Scientist: The target is a Type VI secretion protein from Neisseria: MEINRLKNKFYLSVFIILLSNSISSYAKSNEIIKNRQLLKNYGIAHCIAKFGEGEWLKKDLGNAKSLYFQAGSYHGDALKHIDRYFGKEMANSKEADSENNPLIFHKCLTIYNSPKYQKFINGLVK

The starting nanobody, with each chain numbered sequentially, is: QVQLVESGGGSVQAGGSLRLSCAASGVISRIYSMGWFRQAPGKQREFVAAIKRTGGRTYYADSVKGRFTITRDNAKNTMYLQMDSLKPEDTAVYYCNAVLSIWILRFLLYWGQGTQVTVSS

Predicted starting complex, target first:
């Protein structure tokens, strides 16, 4: 039992050495994907907090934004770009329901799901 | 695995200052960021400030921007919150935290025990 475990660890070590370059490239790609998702989610939390109402919700969204900041390694200037992006997109959005309710959550979510927003995020995190 | 110990809380008059400390120990090499949250009785815990482990980048809640300063001493694994121009609404238990991202949008949150800050009129 003990000897077989040592043999398995030895084979794993040799296998890891042979794959080192591929693993390094794969790990870098995964970090980019993670940071893009964190920044992307920062954006919708920011949009709802900035344009929505409700002190409890604004605090909860502020806590979520801090988590996405703390967990990621993307450049801090990205947050100013996110703010500017949603400011422009929300100013251009004219959707309302039949009673002129502004549908802030829907507007923020529509921007979040857009291919344009994904391209913007990808440009901020490389 | 990670232990966080806050200190420096106390009572102060409005307009005064306090400096909070948070000492981190244990397996701290994978922590990207540390921060401060606060919670008043019967209220929601809220973010105050955070600082990255490398690069020294900071992020502040709007309510404390310009009055509070977060800094870090990497040699001592200690984070500081300098709180100036304190107001009664800053009265809360202040918690140090640390965040480790283990997977896309999956986090480990480490919390200290908290330190009381009381600001009287």
């Amino acid at each position: 039992m003990e000897i077989n475990r040592l043999k398995n660890k030895f084979y794993l070590s040799v296998f890891i050495i042979l794959l080192s370059n591929s693993i390094s490239s794969y790990a870098k790609s995964n970090e980019i994907i993670k940071n893009r998702q964190l920044l992307k989610n920062y954006g919708i939390a920011h949009c709802i907090a900035k344009f929505g109402e409700g002190e409890w919700l604004k605090k909860d969204l502020g806590n979520a934004k801090s988590l996405y900041f703390q967990a990621g390694s993307y450049h801090g200037d990205a947050l100013k770009h996110i703010d500017r992006y949603f400011g422009k997109e929300m100013a251009n959005s004219k959707e309302a329901d039949s009673e002129n309710n502004p549908l802030i959550f829907h507007k923020c979510l529509t921007i979040y799901n857009s291919p344009k927003y994904q391209k913007f995020i990808n440009g901020l995190v490389k | 695995q990670v232990q966080l110990v806050e200190s420096g809380g106390g009572s102060v008059q409005a307009g005064g200052s306090l400096r909070l400390s948070c000492a981190a120990s244990g397996v701290i090499s994978r922590i990207y960021s540390m921060g401060w949250f606060r919670q008043a009785p019967g209220k929601q815990r809220e973010f105050v400030a955070a600082i990255k482990r490398t690069g020294g980048r900071t992020y502040y809640a709007d309510s404390v921007k310009g009055r509070f300063t977060i800094t870090r001493d990497n040699a001592k694994n200690t984070m500081y919150l300098q709180m100036d121009s304190l107001k009664p609404e800053d009265t809360a238990v202040y918690y140090c935290n640390a965040v480790l991202s283990i997977w896309i949008l999956r986090f480990l949150l480490y919390w200290g025990q908290g330190t009381q800050v009381t600001v009287s009129s």

Colleague: Every structure and outcome here reflects a computer model's view, with nothing measured at the bench.

Scientist: Can F107E in the nanobody be regarded as beneficial for engaging the target?

Colleague: No, it is predicted to be highly detrimental. F107, in CDR3, rests against the target's L38, L67 and A71, and with glutamate there the model finds no convincing complex. A charge is probably a poor substitute for a ring on this nonpolar patch.

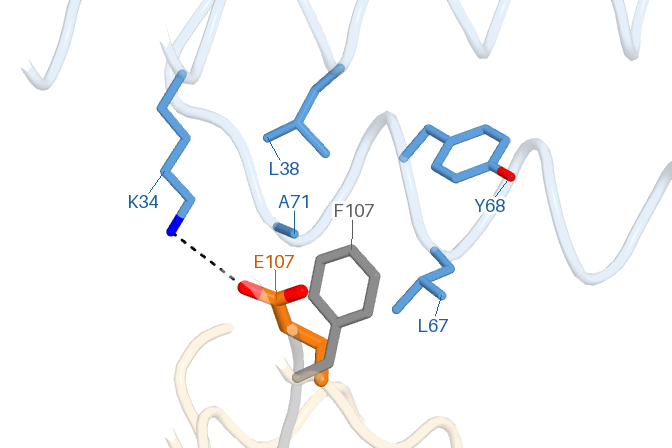
F107E near target L38, L67 and A71, with the old side chain gray, the new one orange and target residues blue. These views use one predicted model apiece and draw its polar contacts as dashes; the text counts only contacts that most of the models share.

Scientist: What is your verdict on K52R: a help, a hindrance, or neither?

Colleague: A predicted help, and it becomes the baseline. In CDR2, lysine hydrogen-bonds to the target backbone at F69 and G72. Arginine keeps those bonds, adds one to the backbone of Y74 and lies against S73 as well as F69. Its broad guanidinium group likely suits this loop because it can reach several backbone oxygens at once.

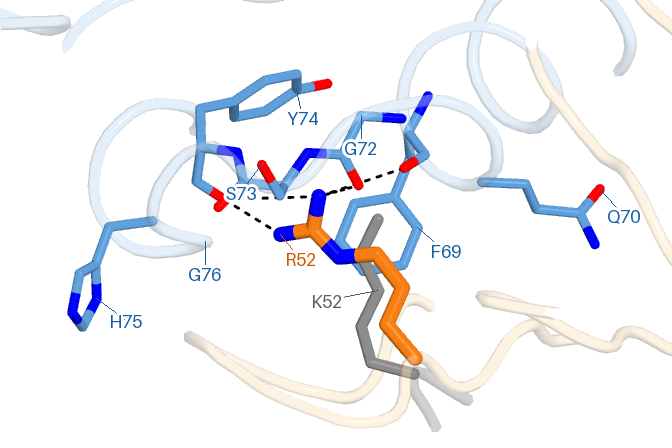
K52R beside target F69, G72, S73 and Y74.

Scientist: Does G55S/F107Y weaken or strengthen binding?

Colleague: It weakens predicted binding sharply, leaving no reliable pose. G55, in CDR2, only grazes target Y74 and G76. Tyrosine may put an unwelcome hydroxyl into F107's nonpolar patch, or serine may strain a turn that needs glycine. This mutant cannot separate the two.

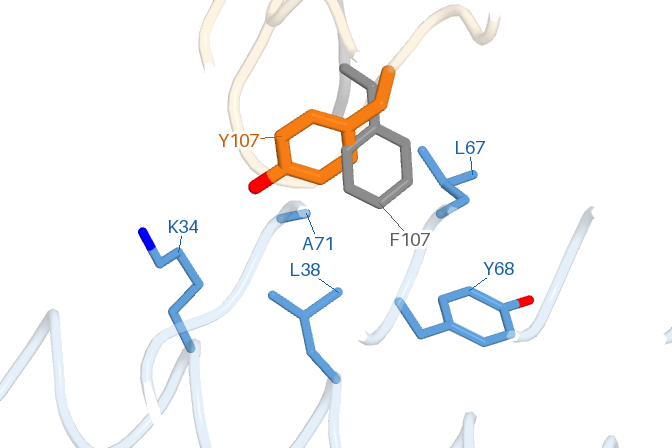
F107Y near target L38, L67 and A71.

Scientist: Is it true that R52L/V99T would leave binding unaffected?

Colleague: No, predicted binding drops steeply, and the model cannot place the nanobody with confidence. Leucine cannot supply arginine's hydrogen bonds to the target loop, while threonine adds a polar group where V99, in CDR3, meets target L67, Q70 and A71. Either could be costly.

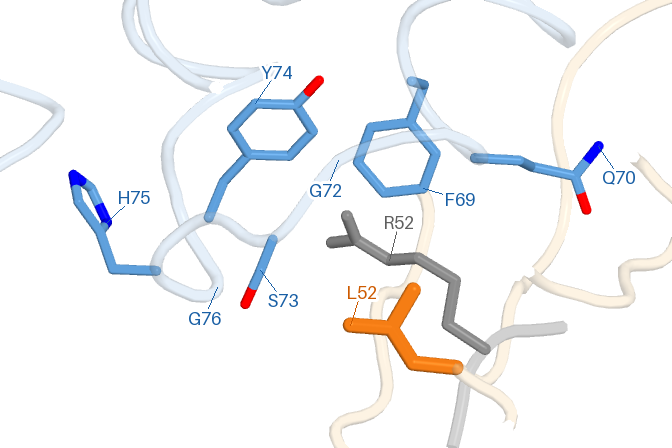
R52L beside target F69, G72, S73 and Y74.

Scientist: Does Y32F/S101G sacrifice binding strength?

Colleague: Yes, a great deal in the prediction. In CDR1, Y32 has no stable contact, and phenylalanine merely brushes target Q70. In CDR3, glycine gives up serine's contact with target K34, and the nanobody's I104 loses target Q37. Glycine may loosen that loop, though it isn't tested alone.

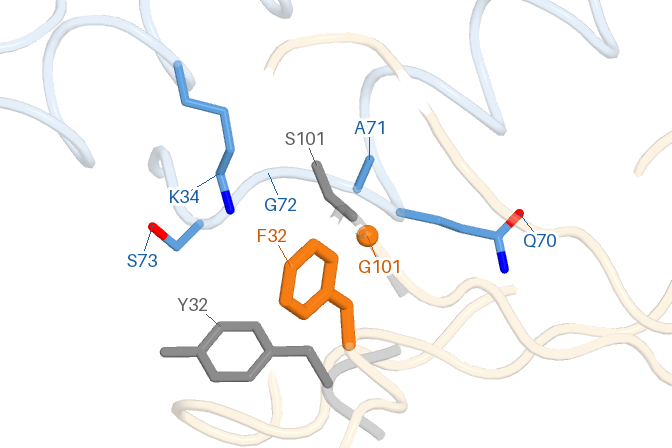
Y32F and S101G near target K34, Q70 and A71.

Scientist: Is the V99I/L105M mutant going to bind worse?

Colleague: Yes, much worse, the model suggests. Isoleucine keeps valine's partners, and methionine at 105 in CDR3 touches target L38 as well as Q37. Elsewhere, framework Q44 loses its hydrogen bond to the backbone of target W56. The local contacts don't explain so large a drop.

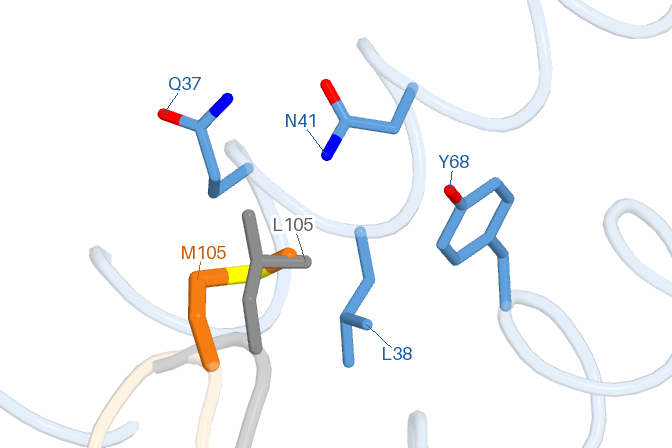
L105M near target Q37 and L38.

Scientist: Can G55A/T58I be considered beneficial?

Colleague: No, it is computed to be strongly detrimental. Both CDR2 positions are marginal contacts before and after, yet the nanobody shifts. Its Y32, S33 and F37 gain contacts, but F37 leaves target N63 and Q44 leaves target W56. Both mutants that replace G55 fare badly, hinting that glycine matters to the loop's shape, though each has a second substitution.

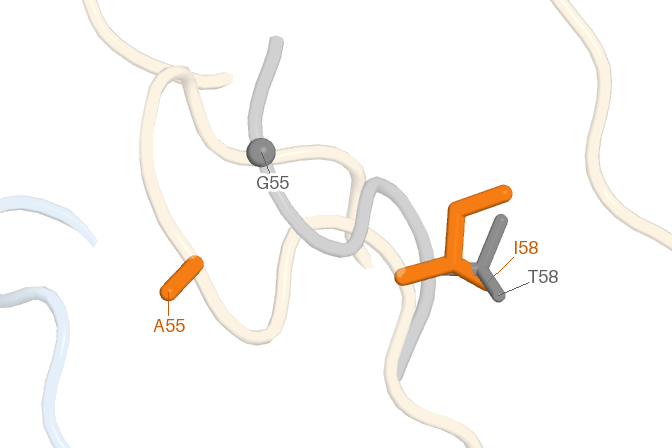
G55A and T58I, with the old binder overlaid on the new pose and no target residue close enough to draw.

Scientist: And your verdict on R53I?

Colleague: A major hindrance in the model, with no trustworthy complex. R53, in CDR2, makes no lasting contact with the target, so the contacts offer no explanation. An indirect effect on the loop is possible.

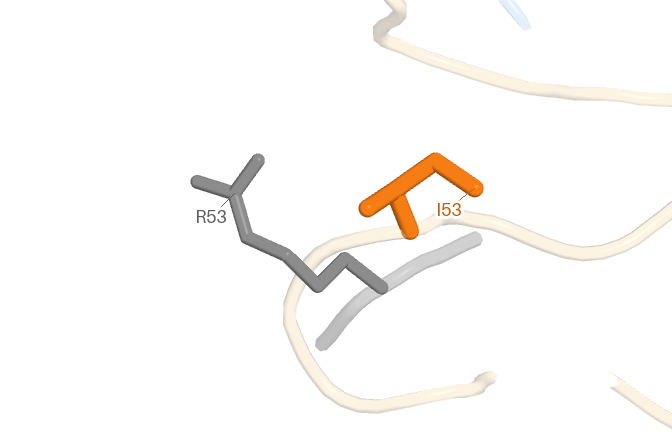
R53I overlaid on the earlier design's pose, with no target residue close enough to draw.

Scientist: Does Y59W/L105Q strengthen binding or weaken it?

Colleague: It is expected to weaken it greatly, and no dependable pose emerges. The nanobody's Y59 hydrogen-bonds to target Y42 and nestles among K65, S66, F69 and L79. Tryptophan is bulkier and lacks the hydroxyl, while glutamine replaces the leucine lying against target Q37 with a polar group. Either may contribute.

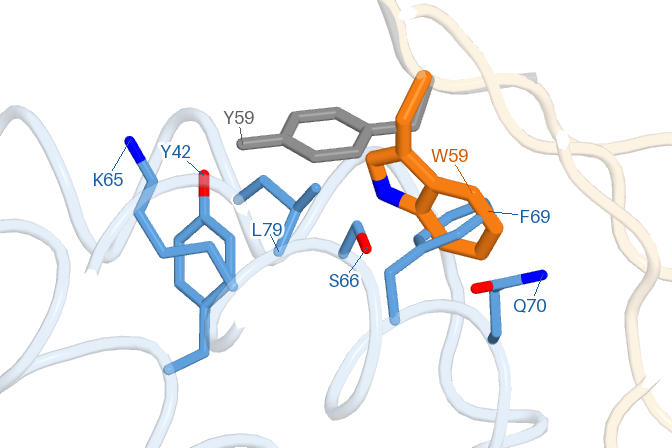
Y59W overlaid on the earlier design's pose, near target Y42, K65, S66, F69 and L79.

Scientist: Would Y32F/R57S leave binding unaffected?

Colleague: No, predicted binding rises, and both substitutions join the baseline. F32 now touches target A71, where tyrosine had no stable partner. In CDR2, S57 settles against target F69, which arginine only skimmed, and R52 gains contact with target Y74. A smaller residue at 57 may let the loop sit closer, but the credit cannot be divided. Y32F evidently can be tolerated, which casts more suspicion on S101G in the earlier pair.

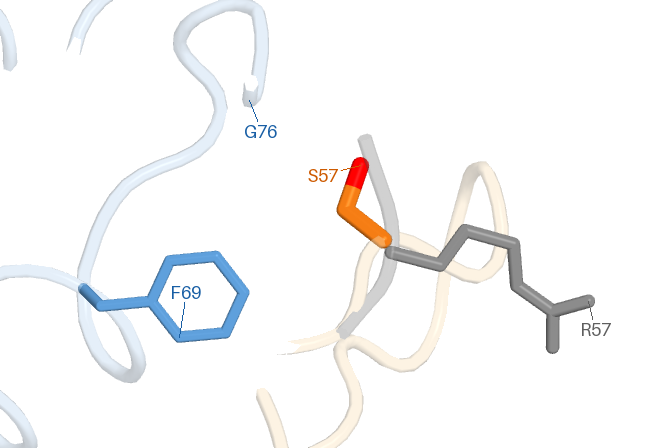
R57S near target F69 and G76.

Scientist: Does S33Y/Y59L cost any binding strength?

Colleague: Yes, the predicted loss is large, and the model settles on no clear pose. S33, in CDR1, hydrogen-bonds to both the side chain and backbone of target Q70, a close fit that tyrosine would probably crowd. Leucine also removes Y59's ring from its broad contact around target F69.

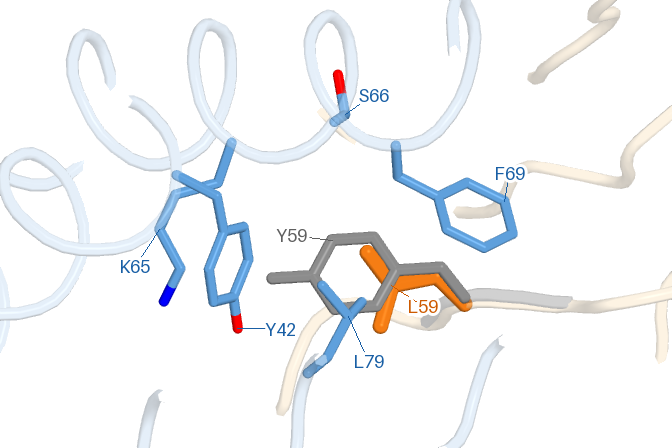
Y59L overlaid on the earlier design's pose, near target Y42, K65, S66, F69 and L79.

Scientist: Is the I104F mutant going to bind worse?

Colleague: No, about equally in the prediction, so the baseline stays. This CDR3 residue keeps target K34 and trades Q37 for I33. The site seems to have room for either hydrophobic shape.

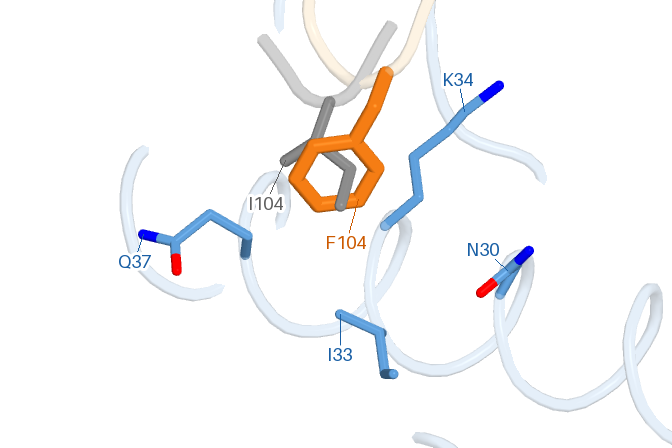
I104F near target I33, K34 and Q37.

Scientist: Can F32Q/T58F be regarded as beneficial?

Colleague: No, it is predicted to be inconsequential and isn't carried forward. Glutamine swaps phenylalanine's contact with target A71 for glancing ones with K34, Q70 and A71, and position 58 just grazes target F69 either way. A ring at 32 appears dispensable.

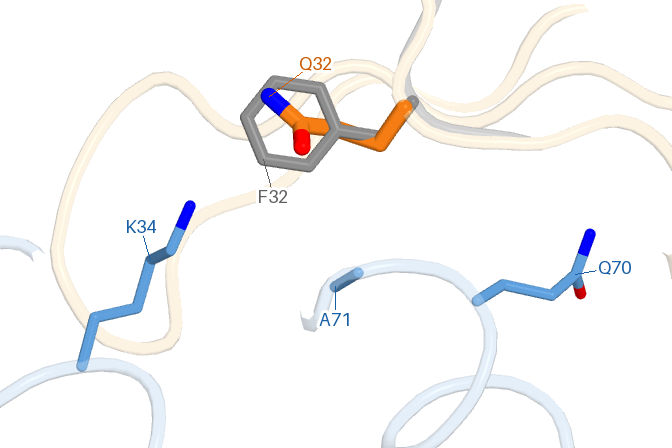
F32Q near target K34, Q70 and A71.

Scientist: Is F32E/S33E a help, a hindrance, or neither?

Colleague: A severe hindrance, by the prediction, with no credible complex. These nanobody positions meet target A71 and Q70. Two negative charges would probably sit badly near the backbone oxygens there, and glutamate is much longer than the serine that bonds to Q70.

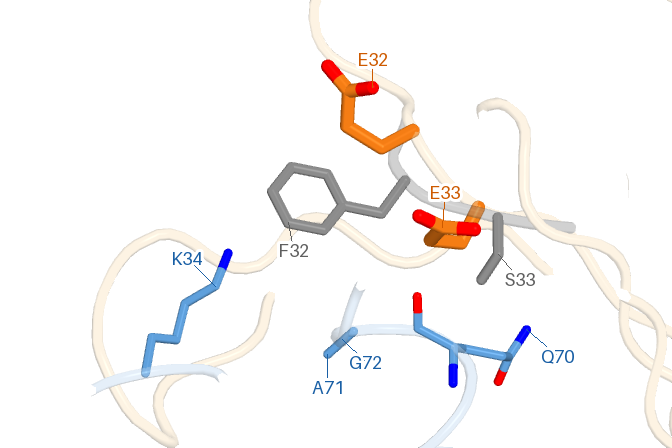
F32E and S33E near target K34, Q70, A71 and G72.

Scientist: Does Y59P/V99Y weaken or strengthen binding?

Colleague: It weakens modelled binding drastically, and the pose becomes uncertain. Proline removes Y59's ring and may distort its strand, while tyrosine likely overfills valine's place against target L67, Q70 and A71. Every replacement at either position has fared badly, though always within a pair.

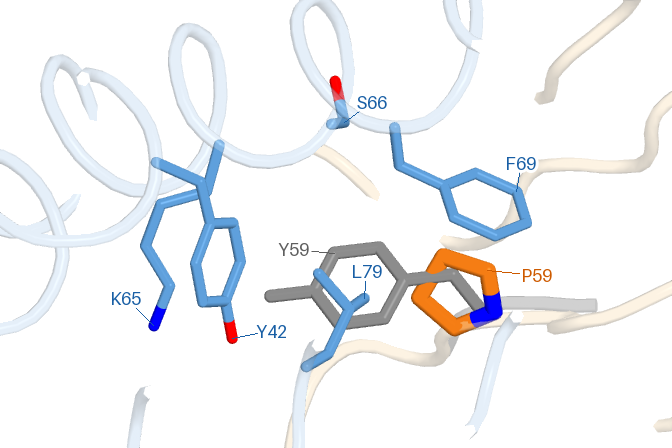
Y59P overlaid on the earlier design's pose, near target Y42, K65, S66, F69 and L79.

Scientist: Is it true that A50T/N97Q would leave binding unchanged?

Colleague: No, computed binding falls a long way. Threonine, in CDR2, keeps alanine's contacts with target F69 and Q70 and adds a hydrogen bond to Q70. Glutamine, in CDR3, retains asparagine's bond to Q70. However, R52 loses its side-chain contact with target Y74, and I104 loses target Q37. Extra bulk around Q70 may nudge the surfaces apart despite the added bond.

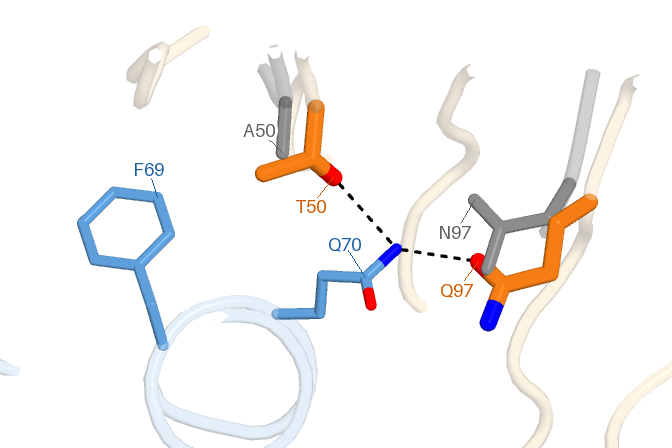
A50T and N97Q beside target F69 and Q70.

Scientist: Does S101N/L105R sacrifice binding strength?

Colleague: Yes, predicted strength is plainly reduced. S101 only brushes target K34 and A71, but L105 lies against Q37, L38 and Y68, and neither replacement holds a contact. The nanobody's F32 gains target G72, while I104 loses K34 and F107 loses L38. CDR3 seems to loosen, perhaps because arginine suits that largely nonpolar surface poorly.

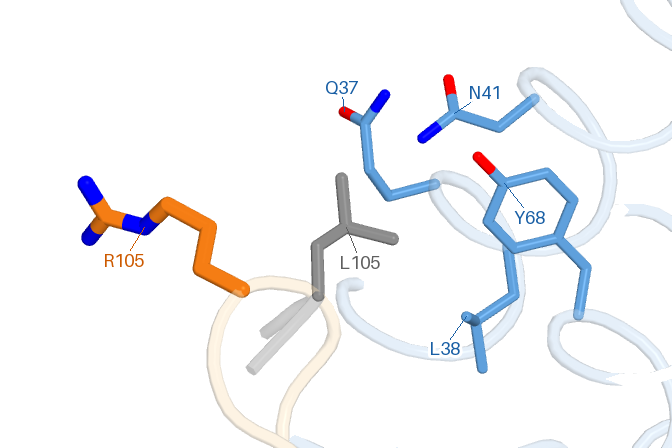
L105R near target Q37, L38 and Y68.

Scientist: Is the F32N/L108K mutant going to bind worse?

Colleague: No, it is predicted to bind better and becomes the baseline. Asparagine keeps the contact with target A71 and adds hydrogen bonds to the backbone of Q70 and G72, while the nanobody's S101 gains one to target K34. Position 108, in CDR3, has no stable contact as leucine or lysine. N32 is the more visible explanation, but an indirect contribution from K108 remains possible.

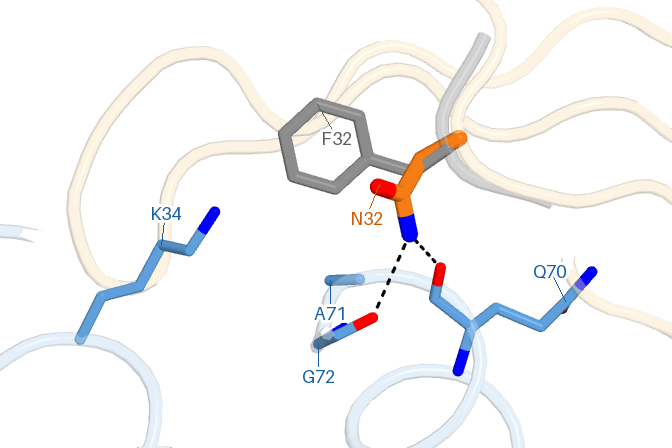
F32N near target K34, Q70, A71 and G72.

Scientist: Which design comes out best overall?

Colleague: The one carrying Y32N/K52R/R57S/L108K relative to the start. It has a confidently modelled interface and is predicted to bind far better. Its sequence is: QVQLVESGGGSVQAGGSLRLSCAASGVISRINSMGWFRQAPGKQREFVAAIRRTGGSTYYADSVKGRFTITRDNAKNTMYLQMDSLKPEDTAVYYCNAVLSIWILRFKLYWGQGTQVTVSS

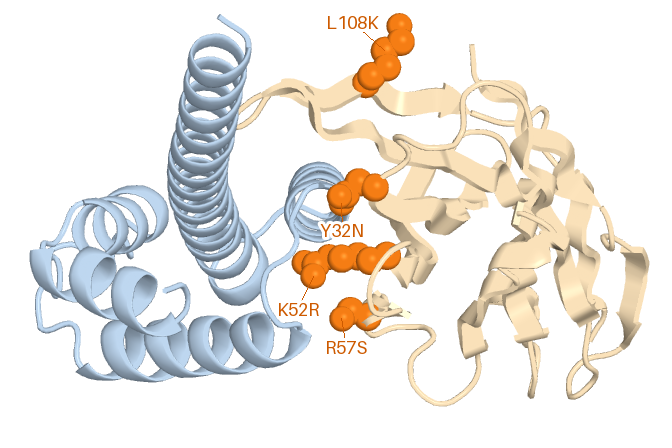
The final complex, with the target pale blue, the binder pale orange and side chains that differ from the start as orange spheres.

Scientist: So what does this target want from a binder?

Colleague: The predictions favor hydrogen-bond donors facing the target backbone from F69 to Y74. Arginine at binder position 52 is the clearest case, and asparagine at 32 fits the pattern. Around target Q70, they favor the compact binder residues S33, A50, N97 and V99.

They also favor hydrophobic side chains against the target's helices: F107 on L38, L67 and A71, L105 on Q37 and Y68, and isoleucine or phenylalanine at 104 near K34. The binder's Y59 ring covers target S66, F69 and L79, with a small S57 nearby. Binder framework residues F37 and Q44 through F47 hold target W56, K59, N63 and S66, including an E46 salt bridge to K59, though no mutant tests them.

The predictions argue against charge at binder positions 105 and 107, extra bulk around target Q70, and replacing the binder's R53, G55 or S101, even though R53 and G55 have little direct contact. Of these warnings, only those for F107 and R53 rest on single substitutions, so the others are more tentative.